Fitting a nanobody to an MpsC domain

This site on a Na+-translocating membrane potential-generating system MpsC domain-containing protein from Candidatus Arthromitus mixes hydrophobic helical surface with charged side chains and exposed loop backbone. A binder has to cover the greasy parts while satisfying the polar groups it strips of water.

Target sequence: MKHARQRNTRIAEELILLAYRYGAKDINLNIKNRESTTIIIIEASEINIEKSKLELINKLLNVPRCSEMEEYYWNLTGESDVDCELSLIGVMTDYVKVNLKNNILKIELYRNK

Starting nanobody: QVQLVESGGGLVQAGGSLRLSCAASGSNPPSSLKGWYRQAPGKERELVAAIASLRSIIYYADSVKGRFTISRDNAKNTVYLQMNSLKPEDTAVYYCAAKNKSKGDKYWGQGTQVTVSS

A model of the two together, with the target as the first chain:
């Protein structure tokens, strides 16, 4: 997998920026490297987000993985808006879980090696 | 479950054009990725073009860039592939596909033959 650590780092950065956009006070980021998959988990406290916006985030992250799109867009530099970045995370990941409970946002991403 | 029906294939002379259509019916997830694959005799199936359901995030294979255009009509739940400046190398069975974010879930149409004569 070309640039796997760099791609994991870029995904993590976008999740942190997302959390800050919605008012995160504390951010907890966990990257778990396993034999067949990488798991990226963000938890952000005191998130202030409308239900419709949370639903959109979930939909954008649920764009299915596509290795051809991942390779094409990885080679582009510096040009994405926020909604485009979430869909790009979608094409780079196999599974996603999005949960908001007690104003704590949790996003789990799974990238199979 | 998604059902996909392709149309628009046929025999065309080199330099010509065809427009493929893929109508989707049944349960259509909001975050699907739809695309066109092709398979020439003796070759593996390859992704030609793809479009995400929620944004205009579009992919084209290098071999078709500038000649093929993928588009989507949300009202008709239909994806199109406009194929211009066709070459004999474009001869293949073209398959419409839809992916959802889950393990191994791809849905395929039955395919439509495109034959480009010299």
């Amino acid at each position: 997998m070309k640039h796997a650590r760099q791609r994991n780092t870029r995904i993590a950065e976008e999740l942190i920026l997302l959390a800050y956009r919605y008012g995160a006070k504390d951010i907890n980021l966990n990257i778990k490297n396993r034999e067949s998959t990488t798991i990226i988990i963000i938890e952000a406290s005191e998130i202030n987000i409308e239900k419709s916006k949370l639903e959109l985030i979930n939909k954008l992250l649920n764009v299915p993985r596509c290795s051809e799109m991942e390779e094409y867009y990885w080679n582009l530099t510096g040009e994405s808006d926020v909604d485009c970045e979430l869909s790009l995370i979608g094409v780079m990941t196999d599974y996603v879980k999005v949960n908001l409970k007690n104003n704590i946002l949790k996003i789990e991403l799974y990238r199979n090696k | 479950q998604v059902q996909l029906v392709e149309s628009g294939g046929g025999l065309v002379q080199a330099g010509g054009s065809l427009r493929l259509s893929c109508a989707a019916s049944g349960s259509n997830p909001p975050s699907s990725l739809k695309g066109w694959y092709r398979q020439a005799p003796g070759k593996e199936r390859e992704l030609v073009a793809a479009i995400a359901s929620l944004r205009s995030i579009i992919y084209y294979a290098d071999s078709v860039k500038g000649r093929f255009t993928i588009s989507r009509d949300n009202a008709k739940n239909t994806v199109y592939l406009q194929m211009n400046s066709l070459k004999p190398e474009d001869t293949a069975v073209y398959y419409c596909a839809a992916k959802n974010k889950s393990k191994g879930d791809k849905y395929w149409g039955q395919g439509t033959q495109v034959t480009v004569s010299s």

All structures and outcomes here are computational predictions, with no experimental confirmation. Numbering is sequential along each chain and follows no antibody scheme. Substitutions are always in the binder, and the residues they touch belong to the target.

The first design combines p.Leu54Pro and p.Lys101Phe. Leu54 in CDR2 rests on target Lys59 and Leu60, while Lys101 in CDR3 hydrogen-bonds to the backbone of Leu61, Val63, Gly90 and Thr93. It ranks far lower than the start. No reliable pose emerges, so contacts cannot explain the loss.

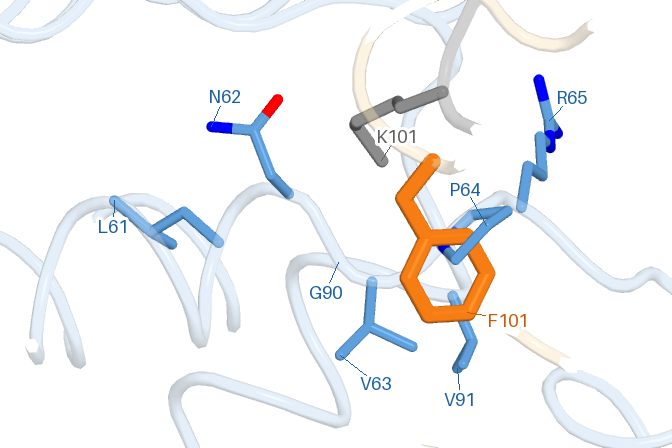
p.Lys101Phe, overlaid on the earlier pose near target Val63 and Gly90, with the old side chain gray, the new one orange and the target blue. These views use one predicted model apiece and draw its polar contacts as dashes; the text counts only contacts that most of the models share.

Next come p.Ile58Asn and p.Tyr59Ile in CDR2. Ile58 makes a backbone hydrogen bond to target Tyr73, and Tyr59 lies against Glu68 and Met69. Predicted affinity decreases sharply. The binder cannot be placed with confidence, leaving the cause open.

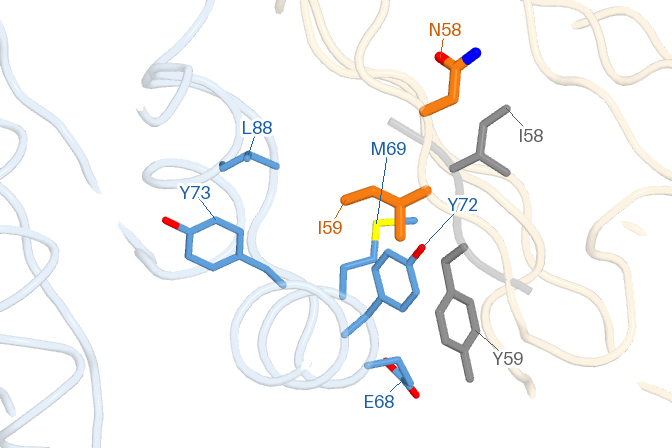
p.Ile58Asn and p.Tyr59Ile near target Glu68, Met69 and Tyr73.

The third design pairs p.Pro30Asp in CDR1 with p.Arg55Ser in CDR2. Pro30 has no steady partner, whereas Arg55 forms a salt bridge with target Asp83. The pair is predicted to bind better and becomes the running best. Asp30 now bridges to Lys59, Ser55 hydrogen-bonds to Ser87, and binder Ile57 reaches Leu88. Together these apparently outweigh the lost ion pair.

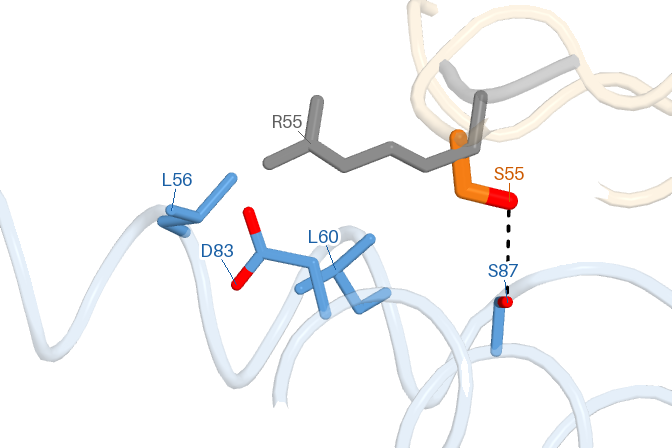
p.Arg55Ser near target Asp83 and Ser87.

On that background, p.Leu54Ile reshapes the side chain touching target Lys59 and Leu60. It is computed to be favorable and is carried forward. Isoleucine keeps both neighbors and adds Leu56, suggesting that its branching fits this helix better.

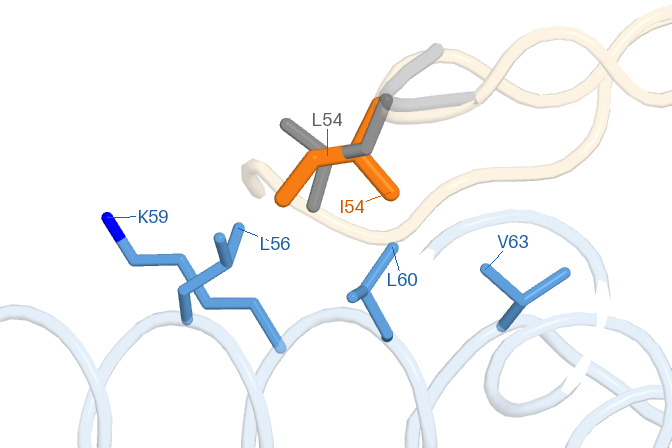
p.Leu54Ile beside target Leu56, Lys59 and Leu60.

With p.Leu33Val and p.Ser55Asn, the changes fall on a CDR1 leucine covering target Pro64, Cys66 and Met69, and on the serine bonded to Ser87. This design ranks lower. Asn55 keeps that bond and adds one to the Asp83 backbone, but Val33 misses Cys66 and the binder's Asp30 salt bridge disappears. The losses may outweigh the gains.

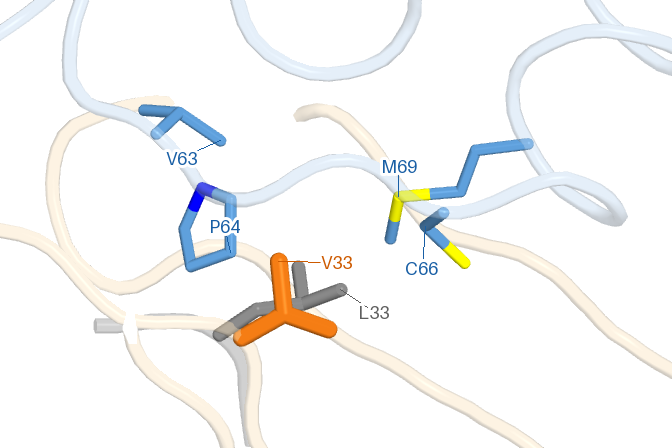
p.Leu33Val near target Pro64, Cys66 and Met69.

The sixth design carries p.Ser32Asn, p.Tyr59Leu and p.Lys101Gly. Ser32 grazes target Pro64, Tyr59 by now touches Glu68, Met69 and Tyr72, and Lys101 bonds to Val63, Gly90 and Thr93. It is predicted to bind far worse. Asn32 and Leu59 retain the old partners, while Gly101 loses all those hydrogen bonds, making it the likeliest cause, though it is not tested alone.

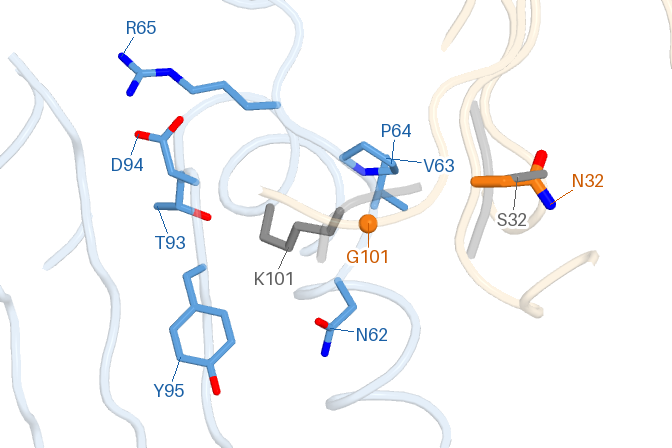
p.Lys101Gly and p.Ser32Asn near target Val63, Pro64 and Thr93.

Another combination is p.Ser31Ala, p.Leu33Pro and p.Asn100Tyr. Ser31 hydrogen-bonds to the target's Lys59 backbone, Leu33 covers the Pro64 loop, and Asn100 in CDR3 only brushes it. The set is computed to be strongly unfavorable. Proline might distort CDR1, but there is no dependable pose to judge from.

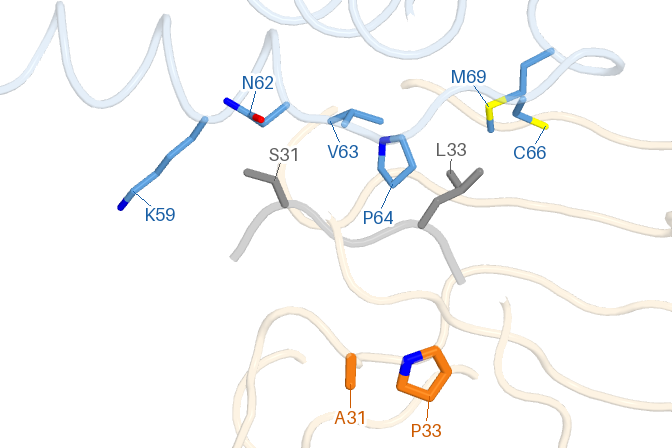
p.Ser31Ala and p.Leu33Pro, overlaid on the earlier pose near target Lys59 and Pro64.

The substitutions p.Ser31Asn and p.Ile58Thr alter residues bonded to target Lys59 and Tyr73, respectively. Predicted affinity is essentially unchanged, and the running best stays. Both bonds survive, plausibly because asparagine can also donate a hydrogen bond and position 58 works through backbone.

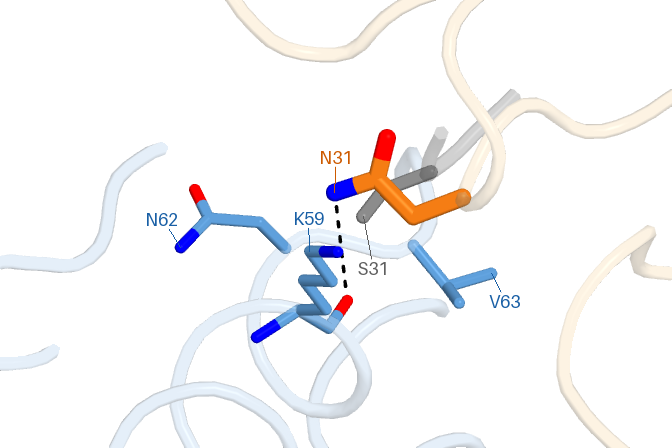
p.Ser31Asn beside target Lys59 and Asn62.

The ninth design repeats p.Ser31Asn and p.Ile58Thr and adds p.Ala52Ile, at a CDR2 alanine touching only target Val63. It ranks higher, and all three enter the running best. Ile52 spans Val63, Met69 and Ser87, and binder framework Lys65 gains a hydrogen bond to Tyr72, although some neighboring packing is lost. Since the other two substitutions were neutral together, the gain probably comes from isoleucine filling spare room.

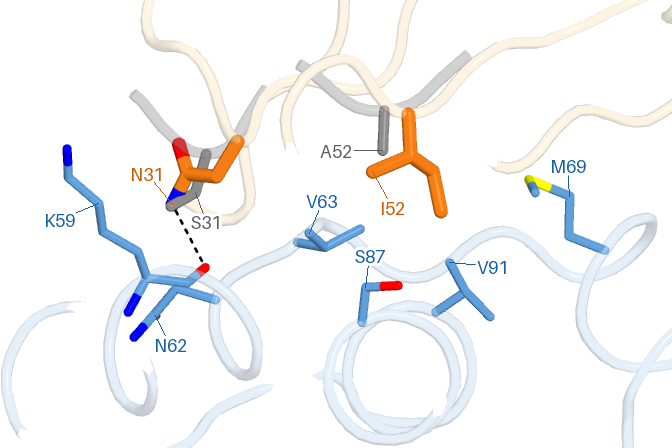
p.Ser31Asn and p.Ala52Ile near target Lys59, Val63, Met69 and Ser87.

Within CDR2, p.Ala50Pro, p.Ile52Val and p.Tyr59Ser then change an alanine skimming target Met69, the new isoleucine, and the tyrosine lying across Glu68, Met69 and Tyr72. They are predicted to impair binding. Pro50 meets Cys66 and Met69, but Val52 loses Ser87 and Ser59 keeps only Tyr72. The smaller side chains likely cover the helices less well.

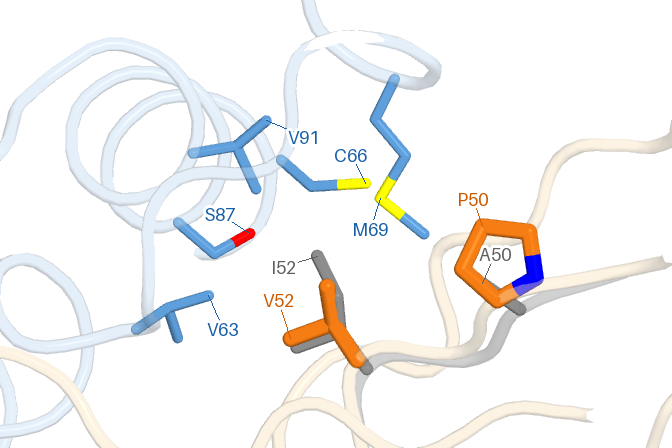
p.Ile52Val and p.Ala50Pro near target Val63, Cys66, Met69 and Ser87.

In the next design, p.Ile54Lys and p.Tyr59Met replace the isoleucine on target Lys59 and Leu60 and that same tyrosine. Predicted affinity decreases greatly. Lys54 puts positive charge beside target Lys59, the binder's Asp30 salt bridge breaks, and Met59 loses Glu68. Repulsion is a plausible contributor.

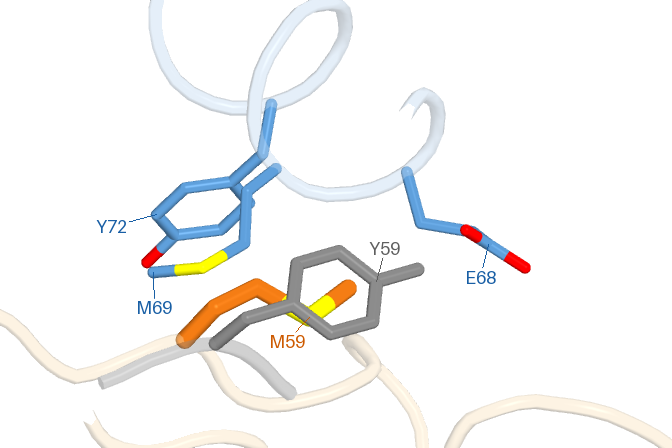
p.Tyr59Met beside target Glu68, Met69 and Tyr72.

On its own, p.Asn100Glu adds charge to a residue that hardly meets target Pro64. The design ranks about level and is not kept. Glutamate stays just as peripheral, which probably explains the indifference.

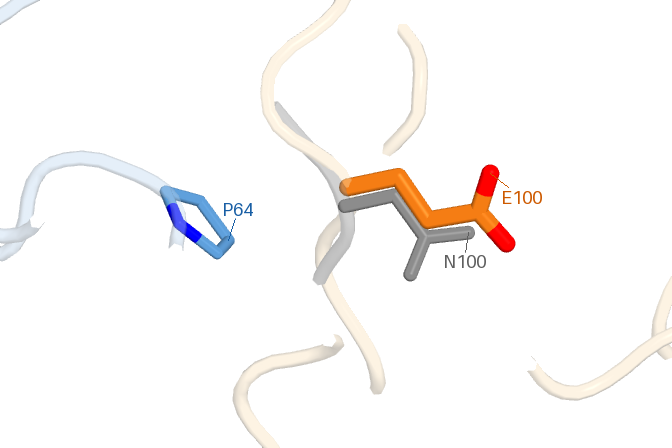
p.Asn100Glu near target Pro64.

The pair p.Ser55Ile and p.Tyr59Lys replaces the hydroxyl bonded to target Ser87 and the ring over Glu68, Met69 and Tyr72. It is predicted to bind much worse. Ile55 touches Ser87 without a hydrogen bond, binder Lys59 retains only Met69, and binder Lys65 releases Tyr72. Both polar and packing losses may matter.

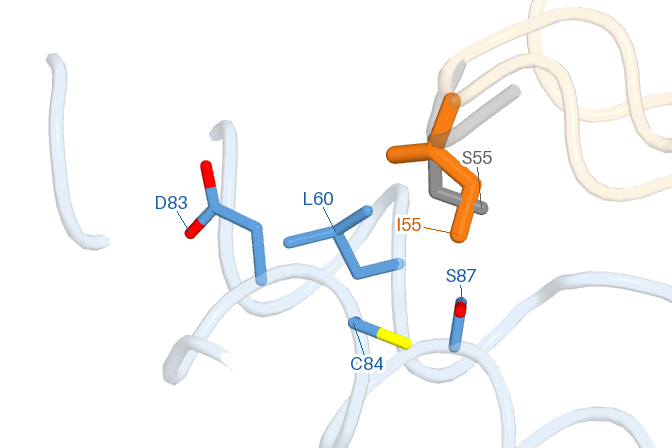
p.Ser55Ile near target Cys84 and Ser87.

Larger side chains arrive with p.Ser32Tyr and p.Ala50Leu, where the originals just graze target Pro64 and Met69, respectively. The computed effect is neutral, and neither is retained. Tyr32 remains marginal and Leu50 settles on Met69, a gain perhaps offset by losing the bond from binder Lys65 to Tyr72.

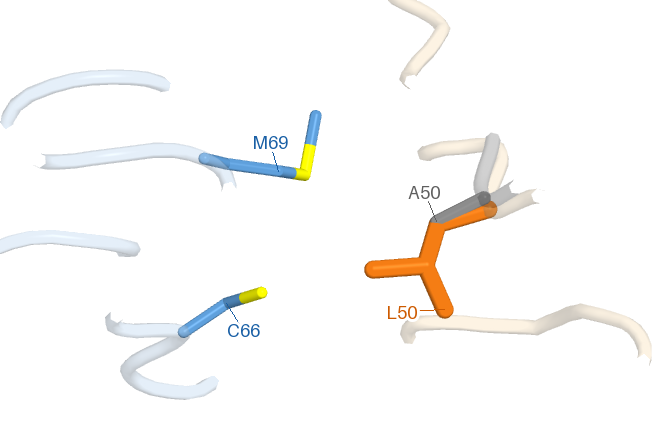
p.Ala50Leu near target Cys66 and Met69.

In CDR3, p.Lys99Thr shortens a residue that leans on target Pro64 and bonds to the Arg65 backbone. Predicted binding holds steady, and lysine stays. Threonine keeps the packing without the hydrogen bond, suggesting that this bond adds little.

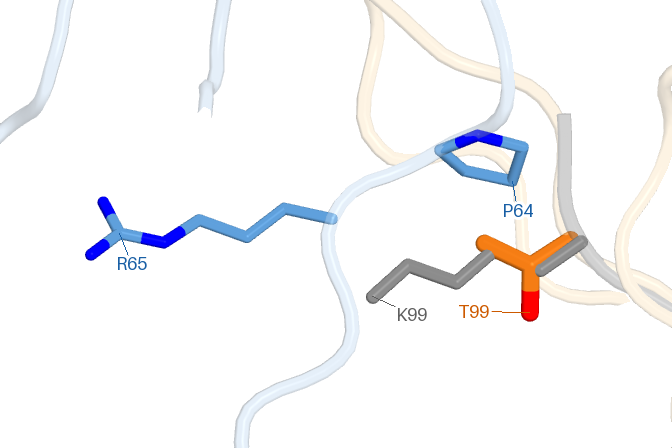
p.Lys99Thr beside target Pro64 and Arg65.

A further design joins p.Asp30Gln, p.Asn100Leu and p.Lys101His. These affect the salt bridge to target Lys59, the glancing contact with Pro64, and the bonds to Val63, Gly90 and Thr93. It ranks about the same as the running best, which stands. Gln30 hydrogen-bonds to Lys59, while Leu100 and His101 merely brush Pro64. New packing by binder Ile52 on Val91, Ser102 on Asp94 and Lys103 on Tyr95 may compensate for the missing lysine.

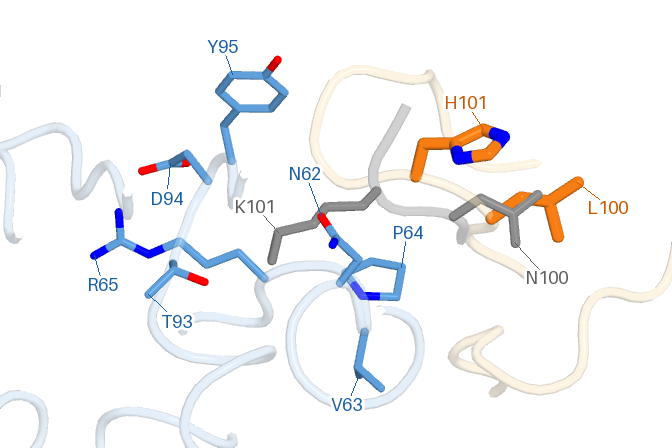
p.Lys101His and p.Asn100Leu near target Pro64, Asp94 and Tyr95.

With p.Leu33Thr and p.Lys101Trp, the leucine on target Pro64 and Cys66 changes alongside that same backbone-binding lysine. The result is computed to be highly unfavorable. Thr33 makes only faint contact, Trp101 touches just Asn62, and binder Asn31 loses its bond to Lys59. Here nothing appears to replace the lost interactions.

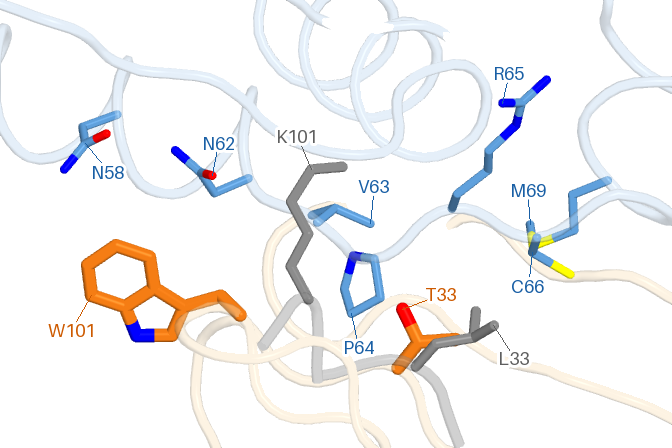
p.Lys101Trp and p.Leu33Thr near target Asn62, Pro64 and Cys66.

The best overall is the ninth design, which is predicted to bind far better than the start. It carries p.Pro30Asp, p.Ser31Asn, p.Ala52Ile, p.Leu54Ile, p.Arg55Ser and p.Ile58Thr.

Its sequence: QVQLVESGGGLVQAGGSLRLSCAASGSNPDNSLKGWYRQAPGKERELVAAIISISSITYYADSVKGRFTISRDNAKNTVYLQMNSLKPEDTAVYYCAAKNKSKGDKYWGQGTQVTVSS

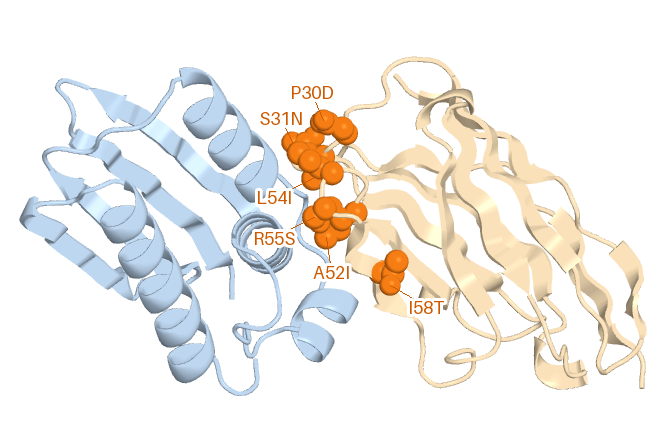
The final complex, with the target pale blue, the binder pale orange and side chains that differ from the start as orange spheres.

The predictions favor a binder that lays hydrophobic CDR2 side chains on the target's helices: Ile52 against Met69, Ser87 and the adjoining Val63, Ile54 against Lys59 and Leu60, Ile57 against Tyr73, Cys84 and Leu88, and Tyr59 across Glu68, Met69 and Tyr72. Binder Leu33 extends this cover to the Pro64 loop. Around it, they favor an acidic or polar residue at binder position 30 for target Lys59, a small hydrogen-bonding residue at 55 for Ser87, and Lys101 to engage the backbone of Val63, Gly90 and Thr93. Binder positions 31, 32, 50, 58, 99 and 100 each tolerate at least one alternative.

The predictions argue against positive charge at binder position 54, losing the hydrogen bond at 55, and removing Lys101 without compensating contacts. Every design replacing Leu33 or Tyr59 also ranks lower. All these cautions come from combined substitutions, so each residue's share remains an inference.